The target is the molybdopterin synthase sulfur carrier subunit from Alphaproteobacteria: MKVNFLYFSWIREILGKREETIDIPSSIKTVMQLLDWQRNRGNDYAIVFEKRRSEVRIAIDLQHVKNDTHLKNPKEIAFFPPVTGG

The starting binder is a 122-residue nanobody: QVQLAESGGGLVQAGGSLRLSCAASGRTISDYTMGWFRQAPGKERDFVAGISMIGGRTYYADSVKGRFTITRDNYKNTLYLQMDSLKPEDTAVYYCKGIGYGPLGLGDLDVWGQGTLVTVSS

Predicted structure:
């Protein structure tokens, strides 16, 4: 399935891109599985999605999600740092 | 603080068109990803359409793709949803929403408007 990924802040800087459109394997059913798939895409992805995973927040189609959230034909997935201050 | 106010709902025959508006105050919507959701009676609030803060890319739920068009007017600080070829299944309360993906914006704009009712009769 084709999904548009957005990358913000230090995530964007490490990956060297603001966005990408990618075809995700249909075997990926949950946010946790998506994160595991992302970390395996290369060394920079492993830094973001494995080493610093706890610093990554996720929103799908304008909604915040949890790791056990099931993917339901997502269109846009944003990866961004936690909110600081108000 | 930010407030979102939807308008433009009403009763329309199947095959008809409506244009929804979402006026924002307190914050400039160009700094955020904006979208539309809808909630039919007894159902959960479902995603309809979004316009990304990066590049202004639009995206749609499969059920409305090709029939609905989301646009944004940054000068008027207003989000729009043009709804064409309406079906009875589109009957719902429509909500405007905004979300920020950075340290400064997330908490203040993760809010909903009060909604505007769209009724599509057969």
């Amino acid at each position: 399935m084709k999904v548009n990924f957005l990358y913000f802040s230090w995530i964007r800087e490490i990956l060297g891109k603001r966005e990408e459109t990618i075809d995700i394997p249909s075997s990926i059913k949950t946010v946790m599985q998506l994160l595991d798939w992302q970390r395996n895409r290369g060394n920079d992805y492993a830094i973001v999605f494995e080493k610093r995973r706890s610093e990554v927040r996720i929103a799908i189609d304008l909604q915040h999600v949890k790791n056990d959230t099931h993917l339901k034909n997502p269109k846009e997935i944003a990866f961004f740092p936690p909110v600081t201050g108000g | 603080q930010v407030q979102l106010a939807e308008s433009g709902g009403g009763l329309v025959q199947a095959g008809g068109s409506l244009r929804l508006s979402c006026a924002a105050s307190g914050r400039t919507i160009s700094d955020y990803t904006m979208g539309w959701f809808r909630q039919a009676p007894g159902k959960e609030r479902d995603f309809v359409a979004g316009i990304s803060m990066i590049g202004g890319r639009t995206y749609y739920a499969d059920s409305v793709k090709g029939r609905f068009t989301i646009t944004r007017d940054n000068y008027k600080n207003t989000l729009y949803l043009q709804m064409d070829s309406l079906k009875p299944e589109d009957t719902a309360v429509y909500y405007c929403k905004g979300i920020g993906y950075g340290p400064l914006g997330l908490g203040d704009l993760d809010v909903w408007g009060q909604g505007t009712l769209v009724t599509v009769s057969s």

The site spans the target's strands, including Leu6, Phe8, Glu76 and Phe80, and a loop running from Asp61 to His64. The nanobody meets it with its three binding loops (CDR1 to CDR3) and part of its framework. Every structure and outcome here is computed, and none is measured.

Each variant is built on the running best, initially the starting design. Numbering is sequential along each chain, and residues belong to the binder unless assigned to the target.

## Variant 1

Benchmarked against the running best, Met34→Ser/Gly50→Val/Tyr101→Val ranks far lower for predicted binding. Met34 and Gly50 only graze target Leu62, but Tyr101 in CDR3 lies against a hydrophobic patch of target Phe8, Ala59, Ala78 and Phe80. Valine may be too short to cover it, though no reliable complex emerges to show this.

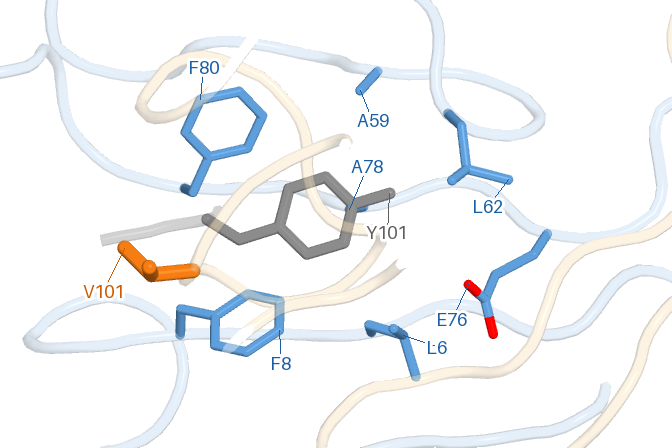
Tyr101→Val overlaid on the earlier pose, with the old side chain gray, the new one orange and target residues, including Phe8 and Phe80, blue. Each close-up shows one of several predicted models, with close polar atoms joined by dashes; a bond that most other predictions lack is treated as absent in the text.

## Variant 2

Honestly, Arg57→Lys/Lys97→Leu/Leu106→Trp looks like a big step backward in the prediction, and its placement is uncertain. Leucine cannot make Lys97's hydrogen bond to the backbone of target Leu62. Arg57's contact with target Asn4 may also suffer, and tryptophan adds bulk near target Val83.

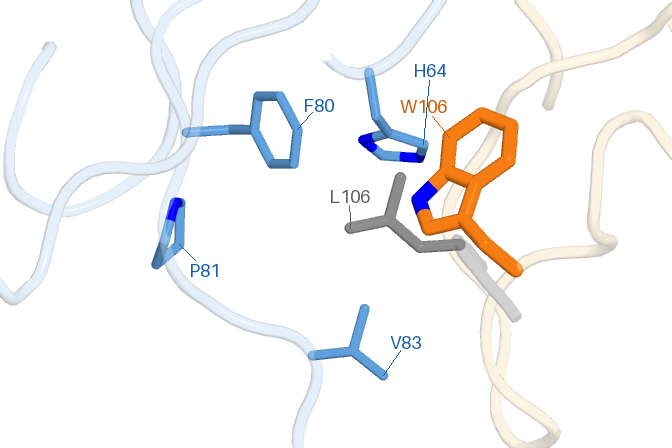
Leu106→Trp overlaid on the earlier pose, near target Phe80 and Val83.

## Variant 3

If Met53→Arg/Pro103→Phe/Leu106→Ser is introduced, the predicted verdict for binding is impairment. Met53 rests on target Phe8, and Pro103 on target Pro81. Adding charge at one contact and removing a rigid proline at the other could both hurt, but the new contacts are unresolved.

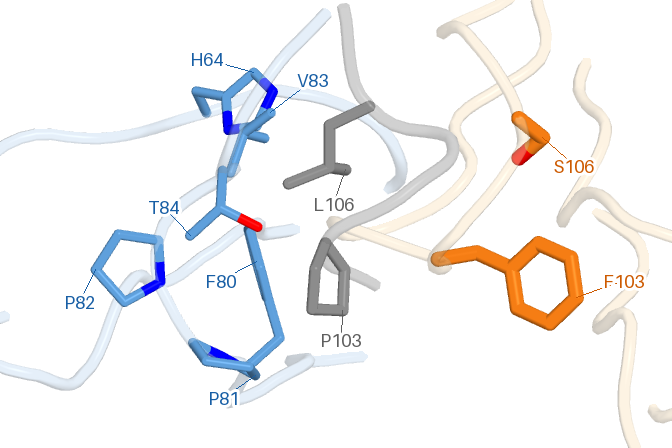
Pro103→Phe/Leu106→Ser overlaid on the earlier pose, near target Pro81 and Val83.

## Variant 4

Model output for Thr33→Leu/Ile99→Leu/Tyr101→His: greatly impaired binding, with no dependable pose. Thr33 and Ile99 both touch target Leu62, and leucine's different branching may fit poorly there. Histidine also offers the hydrophobic patch a smaller, more polar ring.

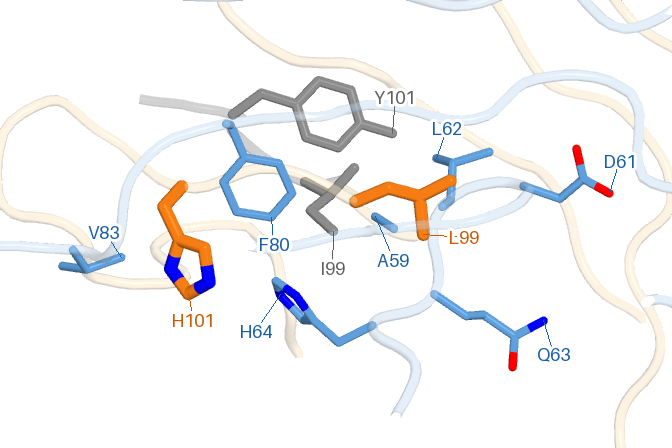
Ile99→Leu/Tyr101→His overlaid on the earlier pose, near target Leu62, His64 and Phe80.

## Variant 5

Incorporating Ile54→Pro/Lys97→Asn/Tyr101→Leu is expected to reduce affinity sharply. Ile54 nestles against target Leu6, Phe8 and Arg18, and proline could distort this part of CDR2. Asparagine lacks lysine's reach, and leucine lacks tyrosine's flat face. With no convincing complex, all three remain suspects.

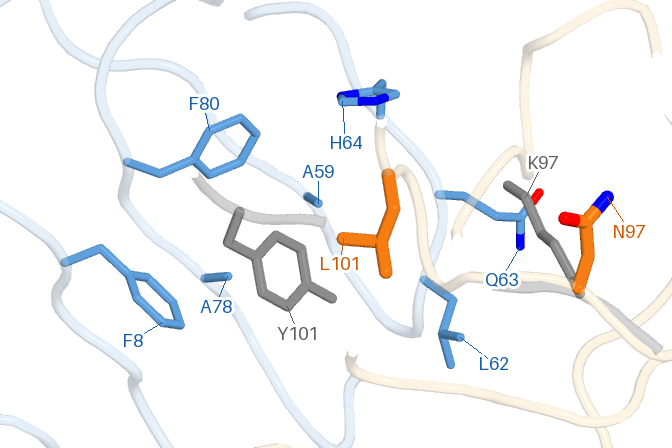
Lys97→Asn/Tyr101→Leu overlaid on the earlier pose, near target Phe8, Leu62 and Phe80.

## Variant 6

Scoring Arg57→Lys/Tyr59→Phe/Tyr101→Phe suggests roughly unchanged predicted binding, so the running best stays. Phe101 keeps the same hydrophobic contacts, implying that the ring matters more than the hydroxyl. Phe59 loses the hydrogen bond to target Glu76, but keeps its packing and adds target Asp61. Lys57 trades contact with target Asn4 for a hydrogen bond to target Thr21.

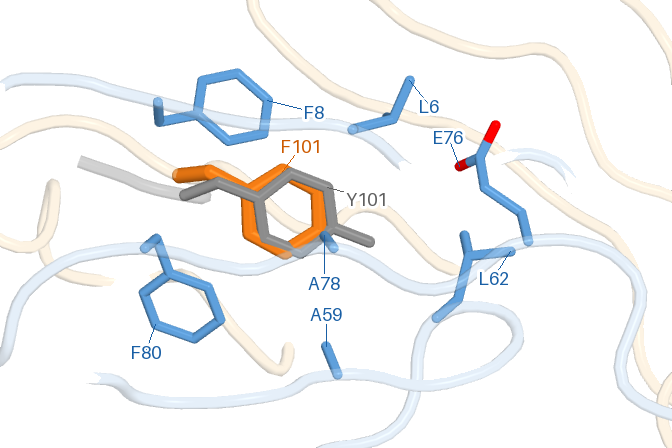
Tyr101→Phe beside target Phe8, Ala59, Ala78 and Phe80.

## Variant 7

Against the running best, Ser52→Lys/Asp110→Gln ranks far lower for modelled binding and cannot be placed reliably. Ser52 hydrogen-bonds to target Glu76, while Asp110 just brushes target His64. Lysine complements glutamate in charge, but may be too long for a space that suits serine.

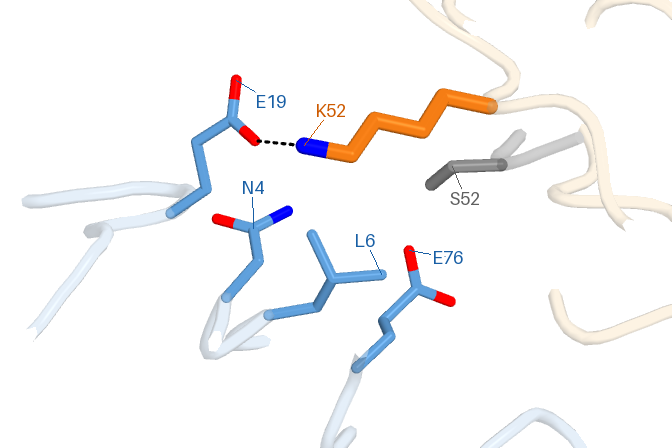
Ser52→Lys near target Glu19 and Glu76.

## Variant 8

Thr33→Leu/Tyr101→Trp/Gly102→Val looks like a major setback for predicted binding. Tryptophan is aromatic but may be oversized for the patch. Leucine could crowd target Leu62, and valine restricts a flexible glycine position near target Val83. No trustworthy pose separates these possibilities.

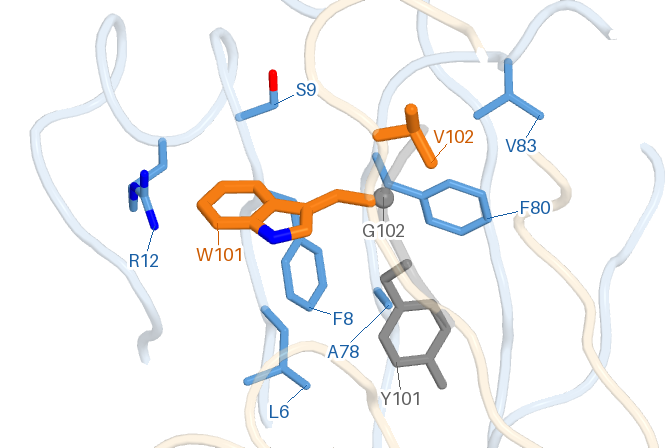
Tyr101→Trp/Gly102→Val near target Phe8, Phe80 and Val83.

## Variant 9

If Gly55→Phe/Tyr101→Ser/Leu104→Phe is introduced, the computed verdict is severe impairment, with no clear binding mode. Serine probably leaves the hydrophobic patch uncovered. The added rings replace residues that make little contact: Gly55 skims target Arg18, and Leu104 has no stable partner on the target.

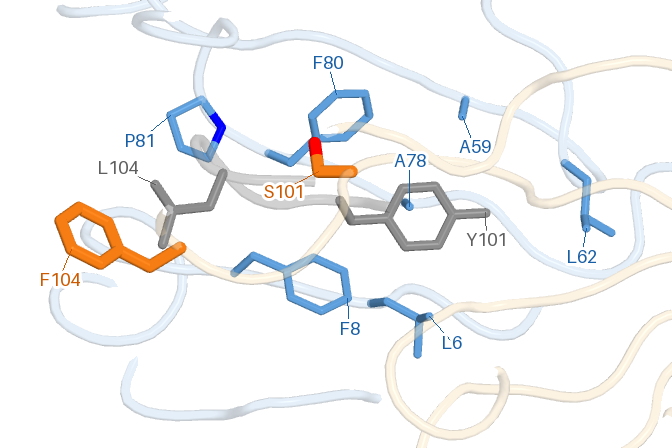
Tyr101→Ser/Leu104→Phe overlaid on the earlier pose, near target Phe8, Phe80 and Pro81.

## Variant 10

Model output for Leu104→Arg/Gly105→Thr/Leu109→Tyr: improved binding, making this the new running best. None of these CDR3 positions touches the target steadily, before or after, although Ile54 gains a contact with target Glu19. The contacts do not really explain the gain, which might come from a change in loop shape or flexibility.

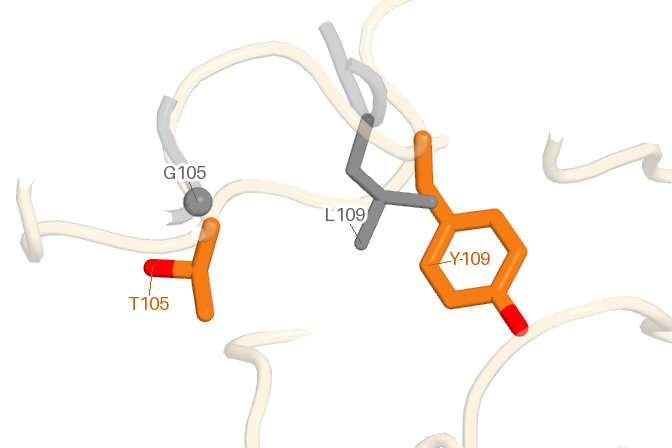
Gly105→Thr/Leu109→Tyr, with no target residue close enough to draw.

## Variant 11

Incorporating Met53→Tyr/Tyr101→Ile is predicted to reduce affinity greatly, and leaves the pose undetermined. Both original residues lean on target Phe8. Swapping flexible methionine for a ring, and a ring for branched isoleucine, may spoil their shared fit.

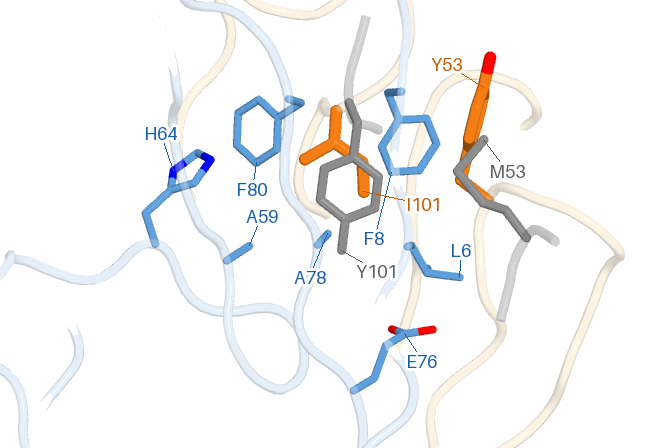
Met53→Tyr/Tyr101→Ile near target Leu6, Phe8 and Phe80.

## Variant 12

Scoring Ile54→Tyr/Tyr59→Leu/Leu106→Phe suggests much poorer predicted binding. Position 54 loses target Leu6 and Glu19. Position 59 loses target Asp61 and Leu62, along with its hydrogen bond to target Glu76. Leu106 lies against target Phe80 and Val83 in the running best, whereas Phe106 meets target His64 and Val83.

The Ser52 and Lys97 hydrogen bonds vanish too, and Tyr101 leaves target Ala59, so the disturbance seems to spread across the interface.

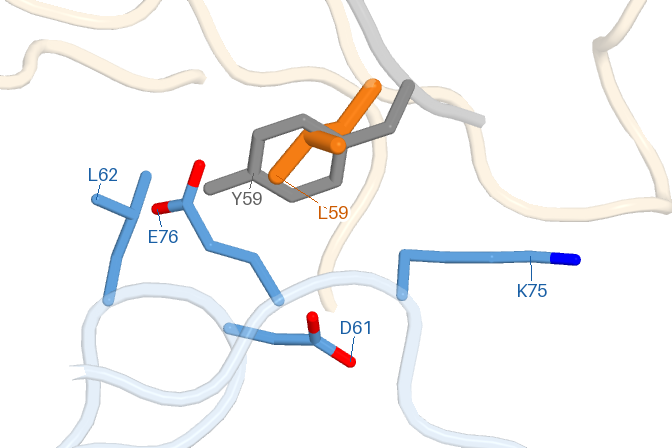
Tyr59→Leu near target Asp61, Leu62, Lys75 and Glu76.

## Variant 13

Benchmarked against the running best, Ile99→Ser/Asp110→Asn ranks far lower for computed binding. Serine exchanges packing against target Leu62 and His64 for a hydrogen bond to target Asp61, and Asn110 makes no lasting contact. Tyr59 gains a hydrogen bond to target Asn4, but Phe47 leaves target Asp61 and Asp62 loses its salt bridge to target Lys75. The new hydrogen bonds apparently cannot repay those losses.

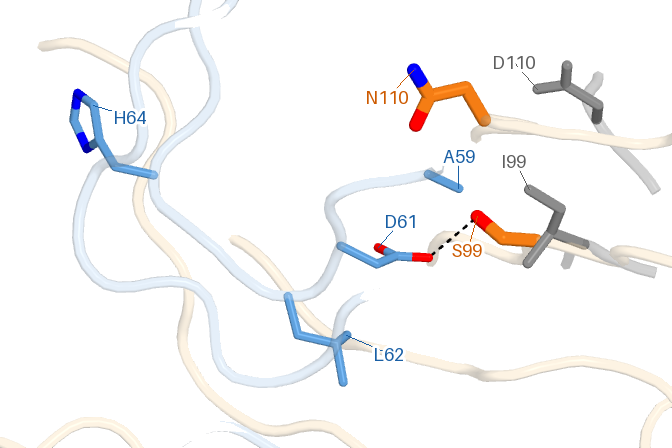
Ile99→Ser/Asp110→Asn near target Asp61, Leu62 and His64.

## Variant 14

Honestly, Ile54→Glu/Tyr101→His looks like a large step backward for modelled binding, and no credible complex appears. Both substitutions bring more polar groups toward target Phe8. Glutamate could pair with target Arg18, but could also be repelled by target Glu19.

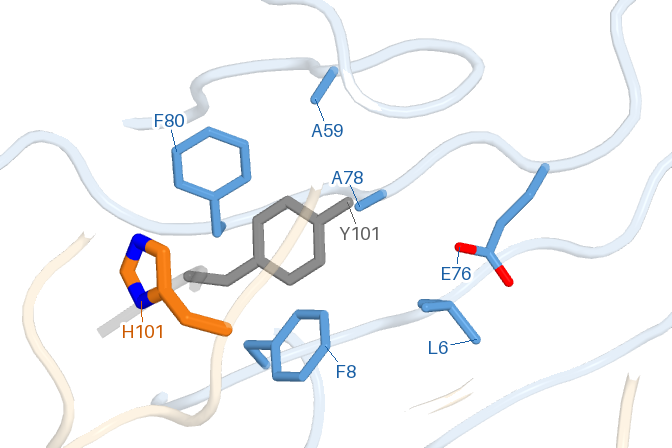
Tyr101→His overlaid on the earlier pose, near target Phe8 and Phe80.

## Variant 15

With Tyr59→Phe/Tyr101→Gln, the predicted verdict is heavy impairment, and the binder's position is unclear. Phe59 is tolerated in variant 6, albeit in a different background. Suspicion therefore leans toward glutamine, a flexible, polar replacement for the ring on the hydrophobic patch.

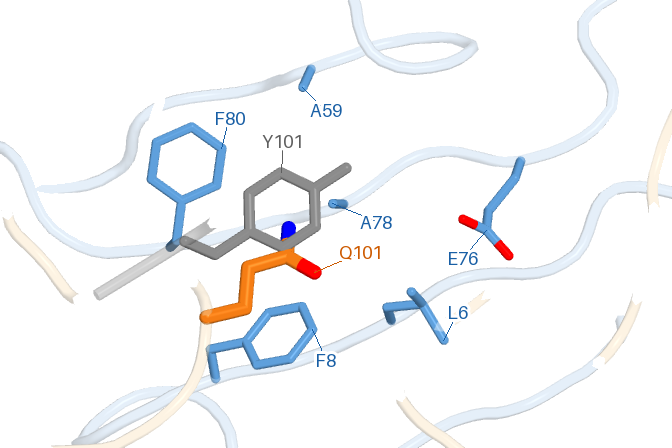
Tyr101→Gln near target Phe8, Ala78 and Phe80.

## Variant 16

Model output for Thr33→Ser/Leu106→Ala: improved binding, so both are carried forward. Ser33 only brushes target Leu62 and Glu76, where threonine sat against that leucine. Ala106 keeps target Val83 but releases target Phe80, and Phe47 loses target Leu62. Lost contacts do not explain a gain, though smaller side chains might let the rest of the interface settle.

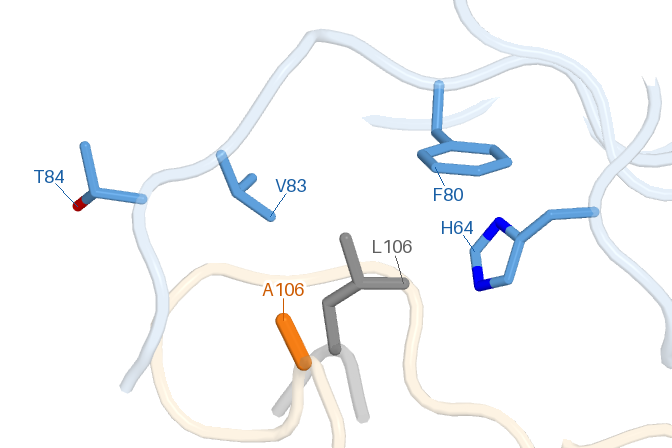
Leu106→Ala near target Phe80 and Val83.

## What the predictions favor

The overall best is variant 16, which combines Thr33→Ser/Leu104→Arg/Gly105→Thr/Leu106→Ala/Leu109→Tyr: QVQLAESGGGLVQAGGSLRLSCAASGRTISDYSMGWFRQAPGKERDFVAGISMIGGRTYYADSVKGRFTITRDNYKNTLYLQMDSLKPEDTAVYYCKGIGYGPRTAGDYDVWGQGTLVTVSS

It ranks far above the start for predicted binding, with a confidently modelled interface. That interface includes a salt bridge from Arg57 to target Glu19 and a hydrogen bond from Asp110 to target His64.

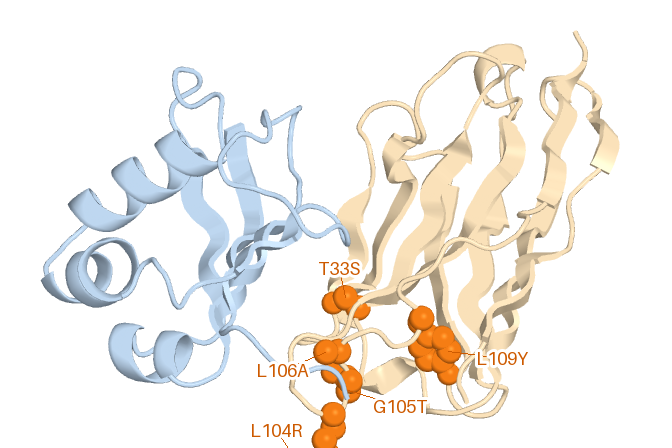
The final complex, with the target pale blue, the binder pale orange and side chains that differ from the start as orange spheres.

Because substitutions always come in groups, the preferences at single positions are inferences. The predictions favor tyrosine or phenylalanine at 101 over target Phe8 and Phe80, supported by hydrophobic Met53 and Ile54. On the target's Leu62 loop, they favor nonpolar packing from Phe37 and Ile99, with Lys97 reaching the backbone. Small, polar Ser52 and an aromatic ring at 59 suit target Glu76, while acidic Asp62 pairs with target Lys75.

They disfavor nonaromatic, more polar or larger replacements at 101, extra bulk at 33, 52 or 106, and trading Ile99's packing for a polar contact. The best predicted binding comes from keeping the central contacts, using small residues at 33 and 106, and tuning CDR3 positions that make no steady contact with the target.